Designing a nanobody against twitching motility protein PilT

The site on the bacterial twitching motility protein PilT poses a problem of mixed chemistry. Helices place leucines and isoleucines close to charged side chains, and a serine- and glycine-containing loop alongside offers backbone groups for hydrogen bonding. A binder has to cover the greasy parts without stranding the polar ones. Everything here is computed rather than measured, both the structures and the calls on binding drawn from them.

Target sequence: MNRVLVDAGPLVAILSERDVCHRLCLRTLESLSGSPFSCWPVITEAAWLLRAYPGVVSLLLRRVSEGIPAMFPLSSLEARPIADLLKKYESMRPQLADASLVHLADRESIDTIFTLDRRDFSVYRSARNRRFRLIPDLP

Starting nanobody (VHH): QVQLQESGGGLVQPGGSLRLSCAASGSDISKYKLGWYRQPPGKQREWVATINFDGETSYADSVKGRFAISRDNAKNTVYLQMNDLKPEDTAVYYCNAMREFKVSWGQGTQVTVSS

Folding the sequences together gives this model.
Amino acid sequence: MNRVLVDAGPLVAILSERDVCHRLCLRTLESLSGSPFSCWPVITEAAWLLRAYPGVVSLLLRRVSEGIPAMFPLSSLEARPIADLLKKYESMRPQLADASLVHLADRESIDTIFTLDRRDFSVYRSARNRRFRLIPDLP
Amino acid sequence: QVQLQESGGGLVQPGGSLRLSCAASGSDISKYKLGWYRQPPGKQREWVATINFDGETSYADSVKGRFAISRDNAKNTVYLQMNDLKPEDTAVYYCNAMREFKVSWGQGTQVTVSS
Repeated sequence: MNRVLVDAGPLVAILSERDVCHRLCLRTLESLSGSPFSCWPVITEAAWLLRAYPGVVSLLLRRVSEGIPAMFPLSSLEARPIADLLKKYESMRPQLADASLVHLADRESIDTIFTLDRRDFSVYRSARNRRFRLIPDLP
Repeated sequence: QVQLQESGGGLVQPGGSLRLSCAASGSDISKYKLGWYRQPPGKQREWVATINFDGETSYADSVKGRFAISRDNAKNTVYLQMNDLKPEDTAVYYCNAMREFKVSWGQGTQVTVSS
């Protein structure tokens, strides 16, 4: 089964009924065979973006505790590779969450990213210099 | 709001089989994505199997070929047949029903595979 990493944008869209991508991201999530994976830098970014809606942040964390998304750990030993990614892509001003996902994709051999930021993620590359597959497809 | 109740867990020797049942009430499950998750001791809850409302099934690699999910919409029930059980299958097993990121969970049933 092909594993998927999820970015903050889709999580925010799923949790915000007024988001223009709300229904698109719900359909994309429902189309996945299993749970997508994420990491705490992404969850932290999503929580910050949803900060005006504290009941929604609590719901996000409940779903994390239930394994939707499932979480990959990041230890302090991975700070250097992530910092190198931030430097490599510094002209794009990447967020920590973006660099963390690119690092995790390489570490876990995952090629598919669930993101709404196709512009940035179309530029990022794996350590083997390969493009990521991005979902959902946007019109 | 759908309510879910698992049953069929227990103690089994390696190589054995168990069938888990998850009875739903309060809503018709025919329009839900149904799944089984498990939580091994000291670990996060992890996905095991999914069955969509159209009957399409998917499995985590660790259980593929050994486990089979099925649904009986007339009985409002989802099942997990577990064969060739291994010690690493020891966990609390939860069924869920998901629609539009609204998730209902059962209380869980313990499966223990002892060597």

Numbering runs sequentially along each chain and follows no antibody scheme. Mutations are always in the binder, and each round is compared with the baseline, the best design up to that point.

In the starting model, the binder's K33 (CDR1) hydrogen-bonds to the backbone of target E30 and L32, while T50 and S58 (CDR2) hydrogen-bond to target S33. In CDR3, F101 rests against target I14, L15, L29 and R63. Framework residues join in, with Y37 and W105 both lying against target I68.

Round 1 makes V103I in CDR3, which is predicted to strengthen binding. The valine sits against target R63, whereas the isoleucine only grazes R63 but also reaches I68, and the binder's F101 picks up a contact with target L26. The extra carbon may help span a nonpolar surface formed by I68 and the arginine's aliphatic stem, though these contacts are light. V103I enters the baseline.

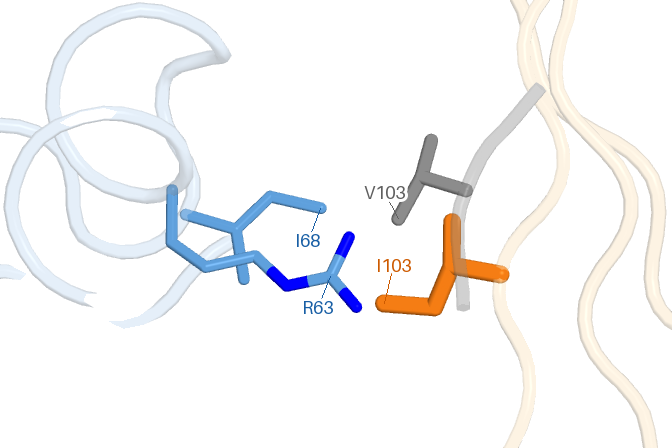
V103I beside target R63 and I68, with the old side chain in gray, the new one in orange and target residues in blue. These views use one predicted model apiece and draw its polar contacts as dashes; the text counts only contacts that most of the models share.

Round 2 reverses a CDR3 charge with E100R and is predicted to be tolerated, with no real gain. Both residues hydrogen-bond to target E30 through their own backbone. The arginine adds packing on target L26 but brings its positive charge near target R23, and the binder's F101 loses L26. These effects may roughly cancel. The baseline keeps E100.

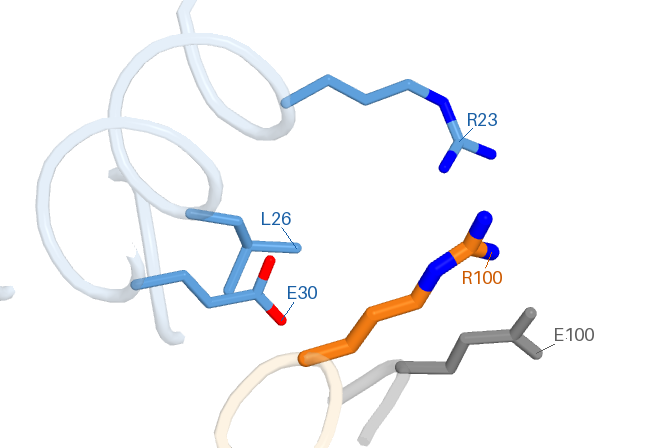
E100R with target R23, L26 and E30, the old binder laid onto the new pose.

Round 3 combines S58A/F101I/I103T, and the modelled interaction gets weaker. At position 58, packing on target S33 fades to a light touch on M1 and S33. F101 is modelled here against target R23 and L26, a different placement from the starting one, and isoleucine retains only L26. The smaller, more polar T103 has no lasting contact with the target. Contact thins at every mutated position, so the loss cannot be assigned to one of them, and none is kept.

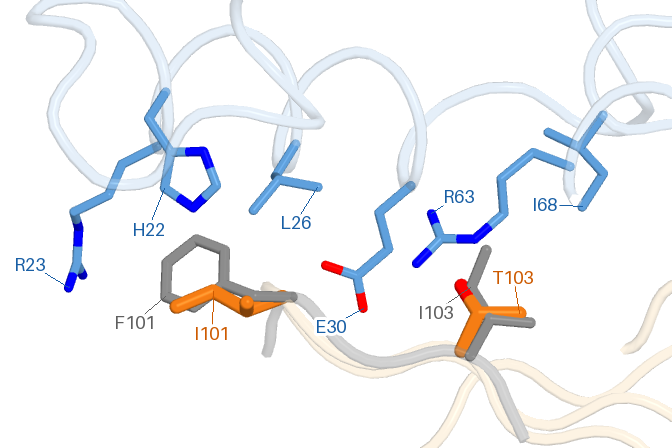
F101I and I103T with target H22, R23, L26, E30, R63 and I68.

Round 4, K33R/S58G, is predicted to be severely damaging. The variant cannot be placed on the target with confidence, so it has no new contacts to interpret. In the baseline, K33 bonds to the backbone of target E30 and L32, and S58 leans on target S33. Both mutations therefore alter how the binder meets the same stretch of chain, and this round alone cannot separate them.

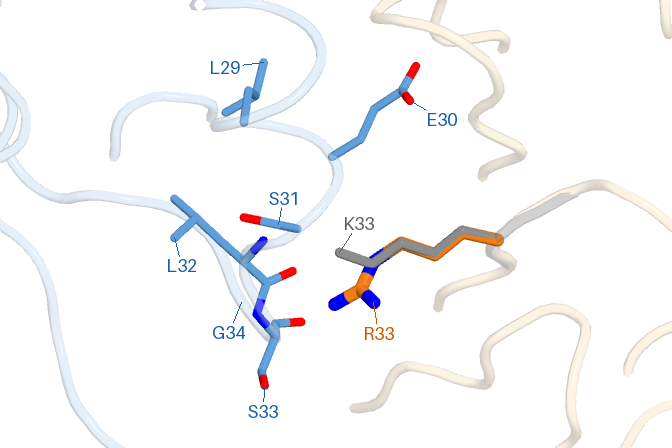
K33R near target L29 through G34, with the variant laid onto the earlier design's pose.

Round 5 introduces T50S/S58G/F101A, a set predicted to boost binding. S50 keeps the threonine's hydrogen bond to the backbone of target S33, so the methyl group is not needed for that bond. G58 only brushes S33, and A101 holds on to target L26 while giving up R23. Smaller side chains may let CDR2 settle more comfortably against the target loop, but the contacts show no obvious gain and no mutation is tested alone. All three are carried forward.

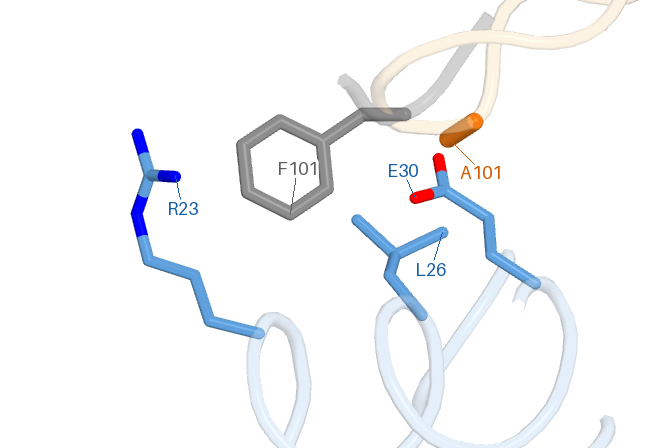
F101A with target R23, L26 and E30.

Round 6 tries G58A/M98L/E100D and is computed to be strongly unfavorable. A58 packs on target S33 more than glycine does. In CDR3, M98 lies across target L29 and E30, but the shorter, branched leucine reaches only E30. D100 preserves the backbone hydrogen bond to E30 while putting its carboxylate close to that glutamate's own negative charge. Repulsion and lost nonpolar contact are both plausible causes, and the baseline stays as it is.

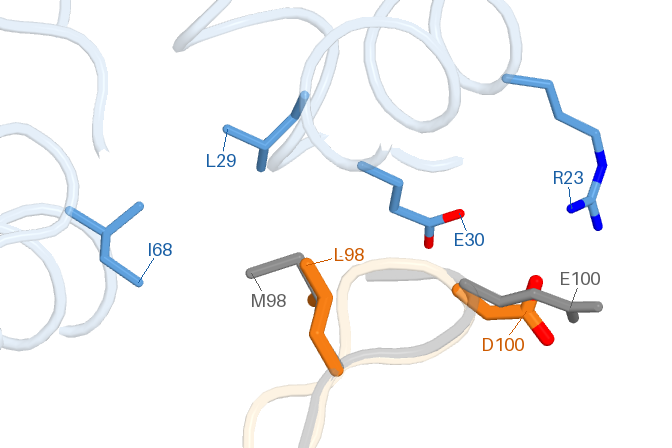
E100D and M98L with target R23, L29, E30 and I68.

Round 7 applies E100R to the present baseline, where it is predicted to diminish binding. The backbone hydrogen bond to target E30 is there before and after, so the contacts do not explain the drop. Set beside round 2, the result shows that a mutation's effect can depend on the rest of the design. E100 remains.

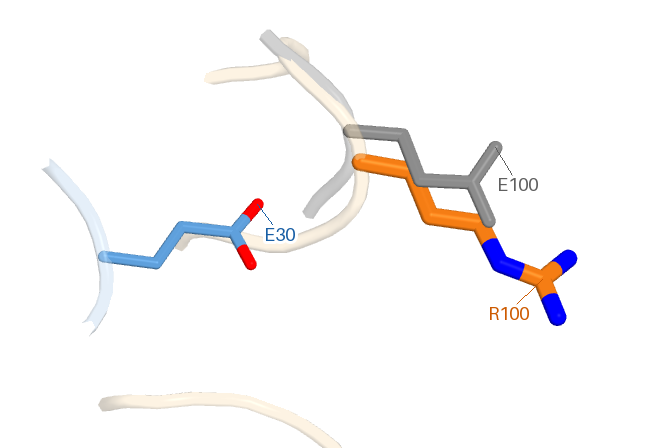
E100R next to target E30.

Round 8 tests K33R alone, and the modelled interaction gets much weaker, with no reliable binding geometry. The lysine's compact ammonium group can donate hydrogen bonds to the backbone carbonyls of target E30 and L32, which lie where a helix gives way to a loop. Arginine keeps the charge, but its broad, flat tip presumably fits that spot poorly. This mutation would be enough to account for round 4, and it is discarded.

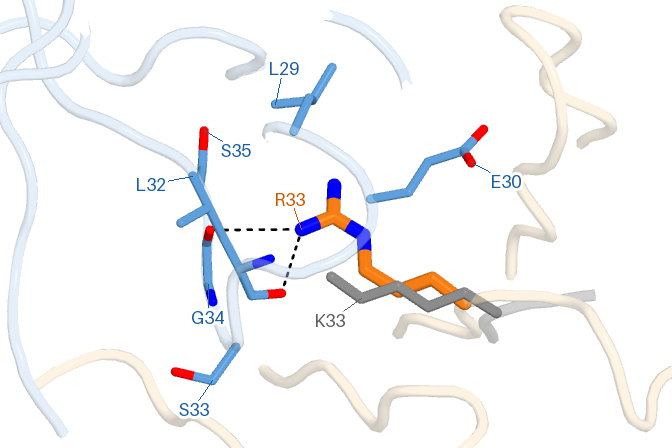
K33R with target L29, E30, L32, S33, G34 and S35.

In round 9, K33N is predicted to weaken binding sharply. Again the complex has no dependable arrangement. Asparagine can donate hydrogen bonds, but it is neutral and probably too short to reach the target backbone from where the lysine does. The baseline is unchanged.

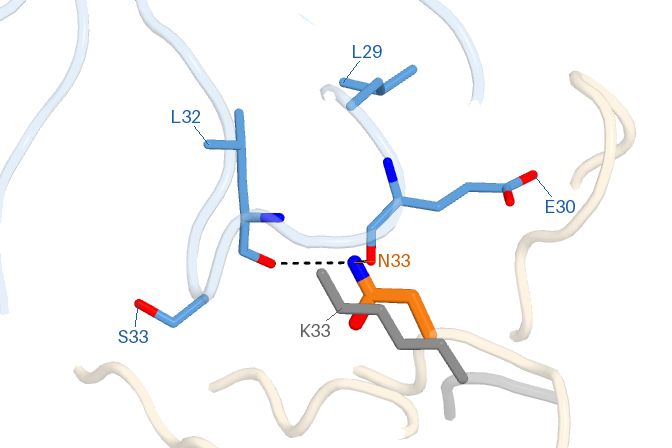
K33N with target L29, E30, L32 and S33.

Round 10 brings in G58I/A101E/I103V and is predicted to be highly damaging. No trustworthy pose emerges, leaving only the baseline contacts as a guide. A bulky isoleucine replaces a glycine right beside target S33, a carboxylate replaces the methyl group resting on target L26, and the favorable step of round 1 is undone. Any of these could contribute, and the set is dropped.

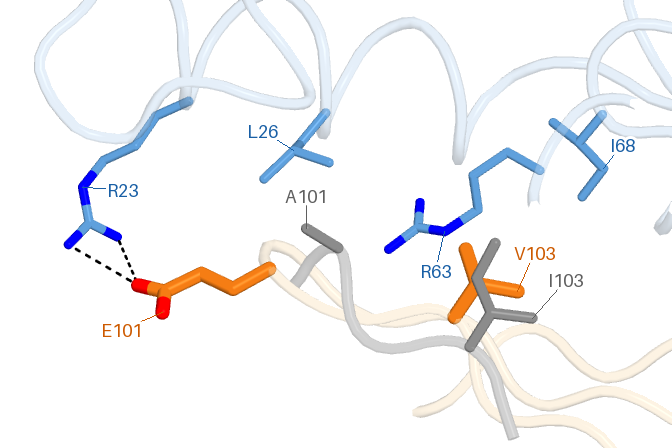
A101E and I103V with target R23, L26, R63 and I68.

Round 11 makes S50N in CDR2, which is computed to be unfavorable. The serine hydrogen-bonds to the backbone of target S33, while the asparagine merely rests against that residue. Since threonine also makes the bond, a hydroxyl on a short side chain seems to have the geometry that the longer amide lacks. S50 stays.

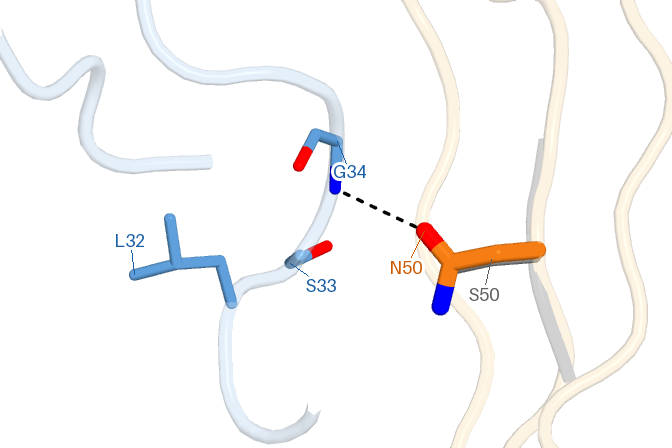
S50N with target L32, S33 and G34.

With S50N/I103D in round 12, the modelled interaction gets far weaker. The binder no longer finds a well-defined position on the target. Because S50N alone is less harmful, the aspartate probably adds to the damage, perhaps by putting a charge where isoleucine grazes target I68 and R63. Neither mutation is retained.

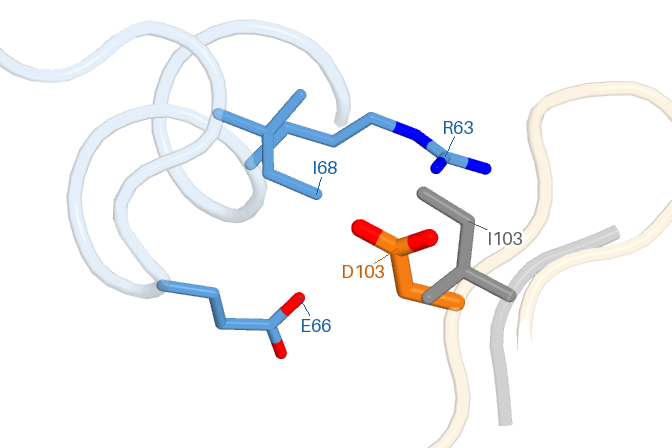
I103D with target R63, E66 and I68.

Round 13, K33V, is predicted to diminish binding greatly. The model gives no credible pose. Valine is short and nonpolar, with no side-chain donor to replace the lysine's bonds to the backbone of target E30 and L32, and the baseline keeps its lysine.

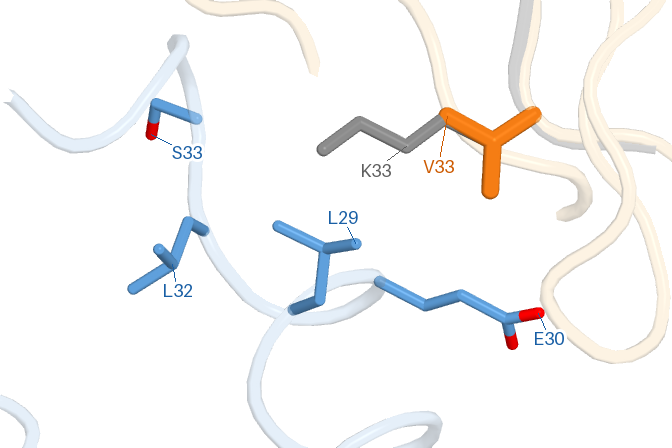
K33V near target L29, E30, L32 and S33, with the variant laid onto the earlier design's pose.

Round 14 removes that side chain with K33G and is computed to be very unfavorable. The binder's placement is again uncertain. Glycine has no side chain to clash, so crowding alone is unlikely to explain the results at this position. Taken together, the substitutions suggest that the target backbone calls for lysine's combination of reach, charge and a small tip.

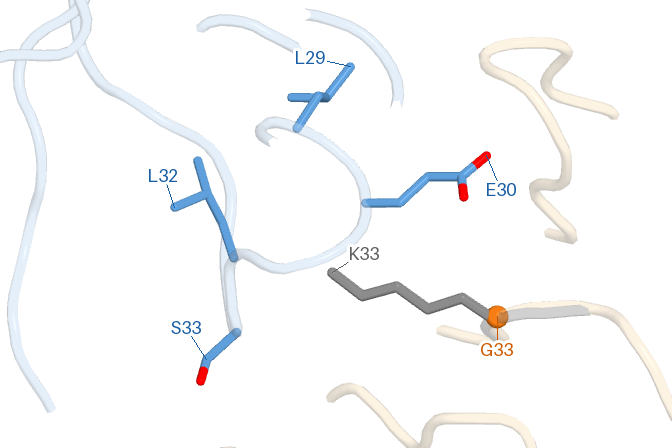
K33G near target L29, E30, L32 and S33, with the variant laid onto the earlier design's pose.

Round 15 pairs D54K/A101F and is predicted to strengthen binding markedly. Position 54 in CDR2 makes no persistent target contact as either residue. Where A101 touches target L26, the restored phenylalanine lies against I14, L15, L29 and R63 and hydrogen-bonds to R63 through its backbone, as it does in the starting design. The pose also shifts. The binder's K33 trades the backbone of target E30 for that of G34, W47 gains packing on target S35, and N52 bonds to the backbone of target S31. Meanwhile, the binder's Y37 and Q44 lose their hydrogen bonds to target S35 and the M71 backbone, respectively.

An aromatic ring covering a hydrophobic patch is an appealing explanation, but the charge reversal at 54 is not tested separately and may matter too. The result also cautions against crediting F101A for the gain in round 5. Both mutations enter the baseline.

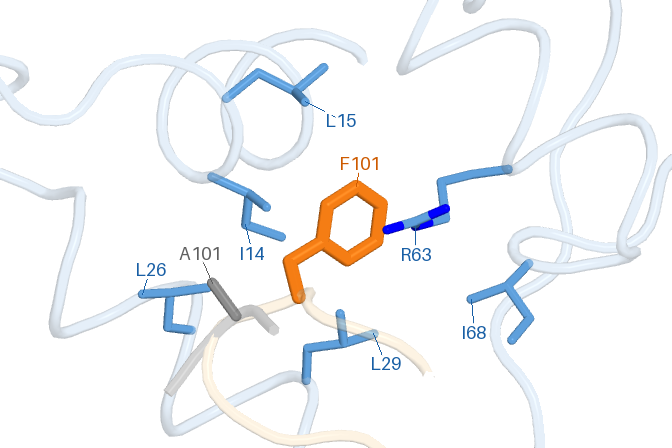
A101F with target I14, L15, L26, L29, R63 and I68.

Round 16 tests I103D by itself, and it is predicted to weaken binding. The isoleucine now packs on target R63 and I68, and the aspartate exchanges that packing for a salt bridge to R63. Elsewhere in the binder, R45 gains contact with target E66 and E100 loses target L26. The ion pair apparently does not repay the cost of stripping water from a carboxylate and giving up nonpolar contact. I103 is kept.

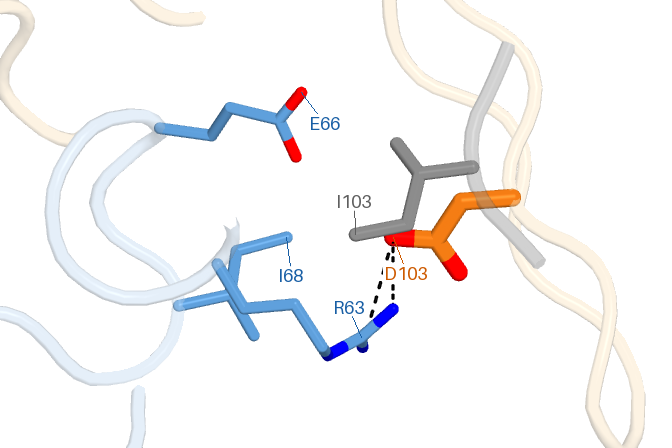
I103D with target R63, E66 and I68.

Round 17 makes E56D/T57A in CDR2 and is predicted to be tolerated, leaving binding about level. E56 skims target S31 and S33, while the shorter aspartate skims only S33. Position 57 just brushes S33 as either residue, and the binder's E100 loses its contact with target L26. These CDR2 side chains seem too peripheral to matter much, and the baseline stands.

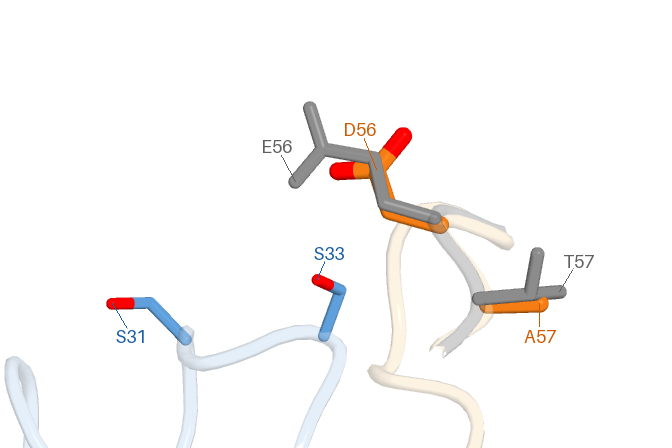
E56D and T57A with target S31 and S33.

The best design overall is the one from round 15. It differs from the start by T50S/D54K/S58G/V103I, has a confidently modelled interface and is predicted to bind much more strongly.

Final sequence: QVQLQESGGGLVQPGGSLRLSCAASGSDISKYKLGWYRQPPGKQREWVASINFKGETGYADSVKGRFAISRDNAKNTVYLQMNDLKPEDTAVYYCNAMREFKISWGQGTQVTVSS

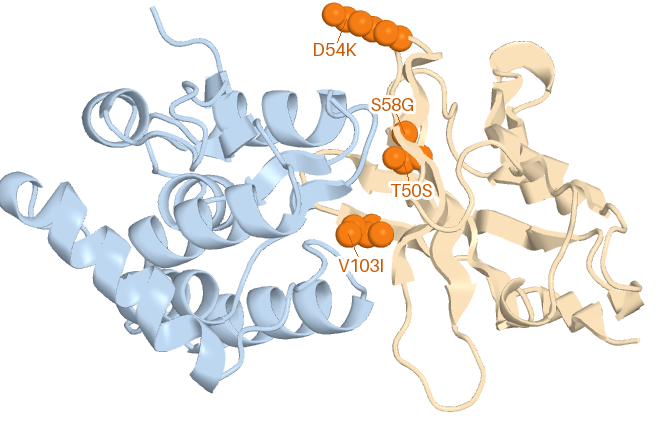
The whole final complex, with the target in pale blue, the binder in pale orange and side chains that differ from the start as orange spheres.

The predictions favor a binder that satisfies the target's backbone from S31 to G34. Lysine at binder position 33 is the clearest requirement, bonding to L32 and G34 in the final model, and every replacement tried is computed to be highly damaging. A short hydroxyl side chain suits position 50, and N52 bonds to target S31. Glycine at 58 accompanies a backbone-to-backbone bond with target S33, although its own contribution is never isolated.

On the target's helices, the predictions favor nonpolar cover. The best design has an aromatic ring at 101 against I14, L15 and L29, isoleucine at 103 against R63 and I68, and methionine at 98 over L29 and E30. E100 bonds through its backbone, and no replacement improves on it. The framework's Y37, W47 and W105 add packing, and its D61 forms a salt bridge with target R3, but these positions are untested. The changes to avoid are replacing K33, putting an amide at 50 and trading the packing at 103 for a charge. Bulk at 58 and acidic groups close to target E30 or L26 also warrant caution, though that evidence comes only from combined mutations.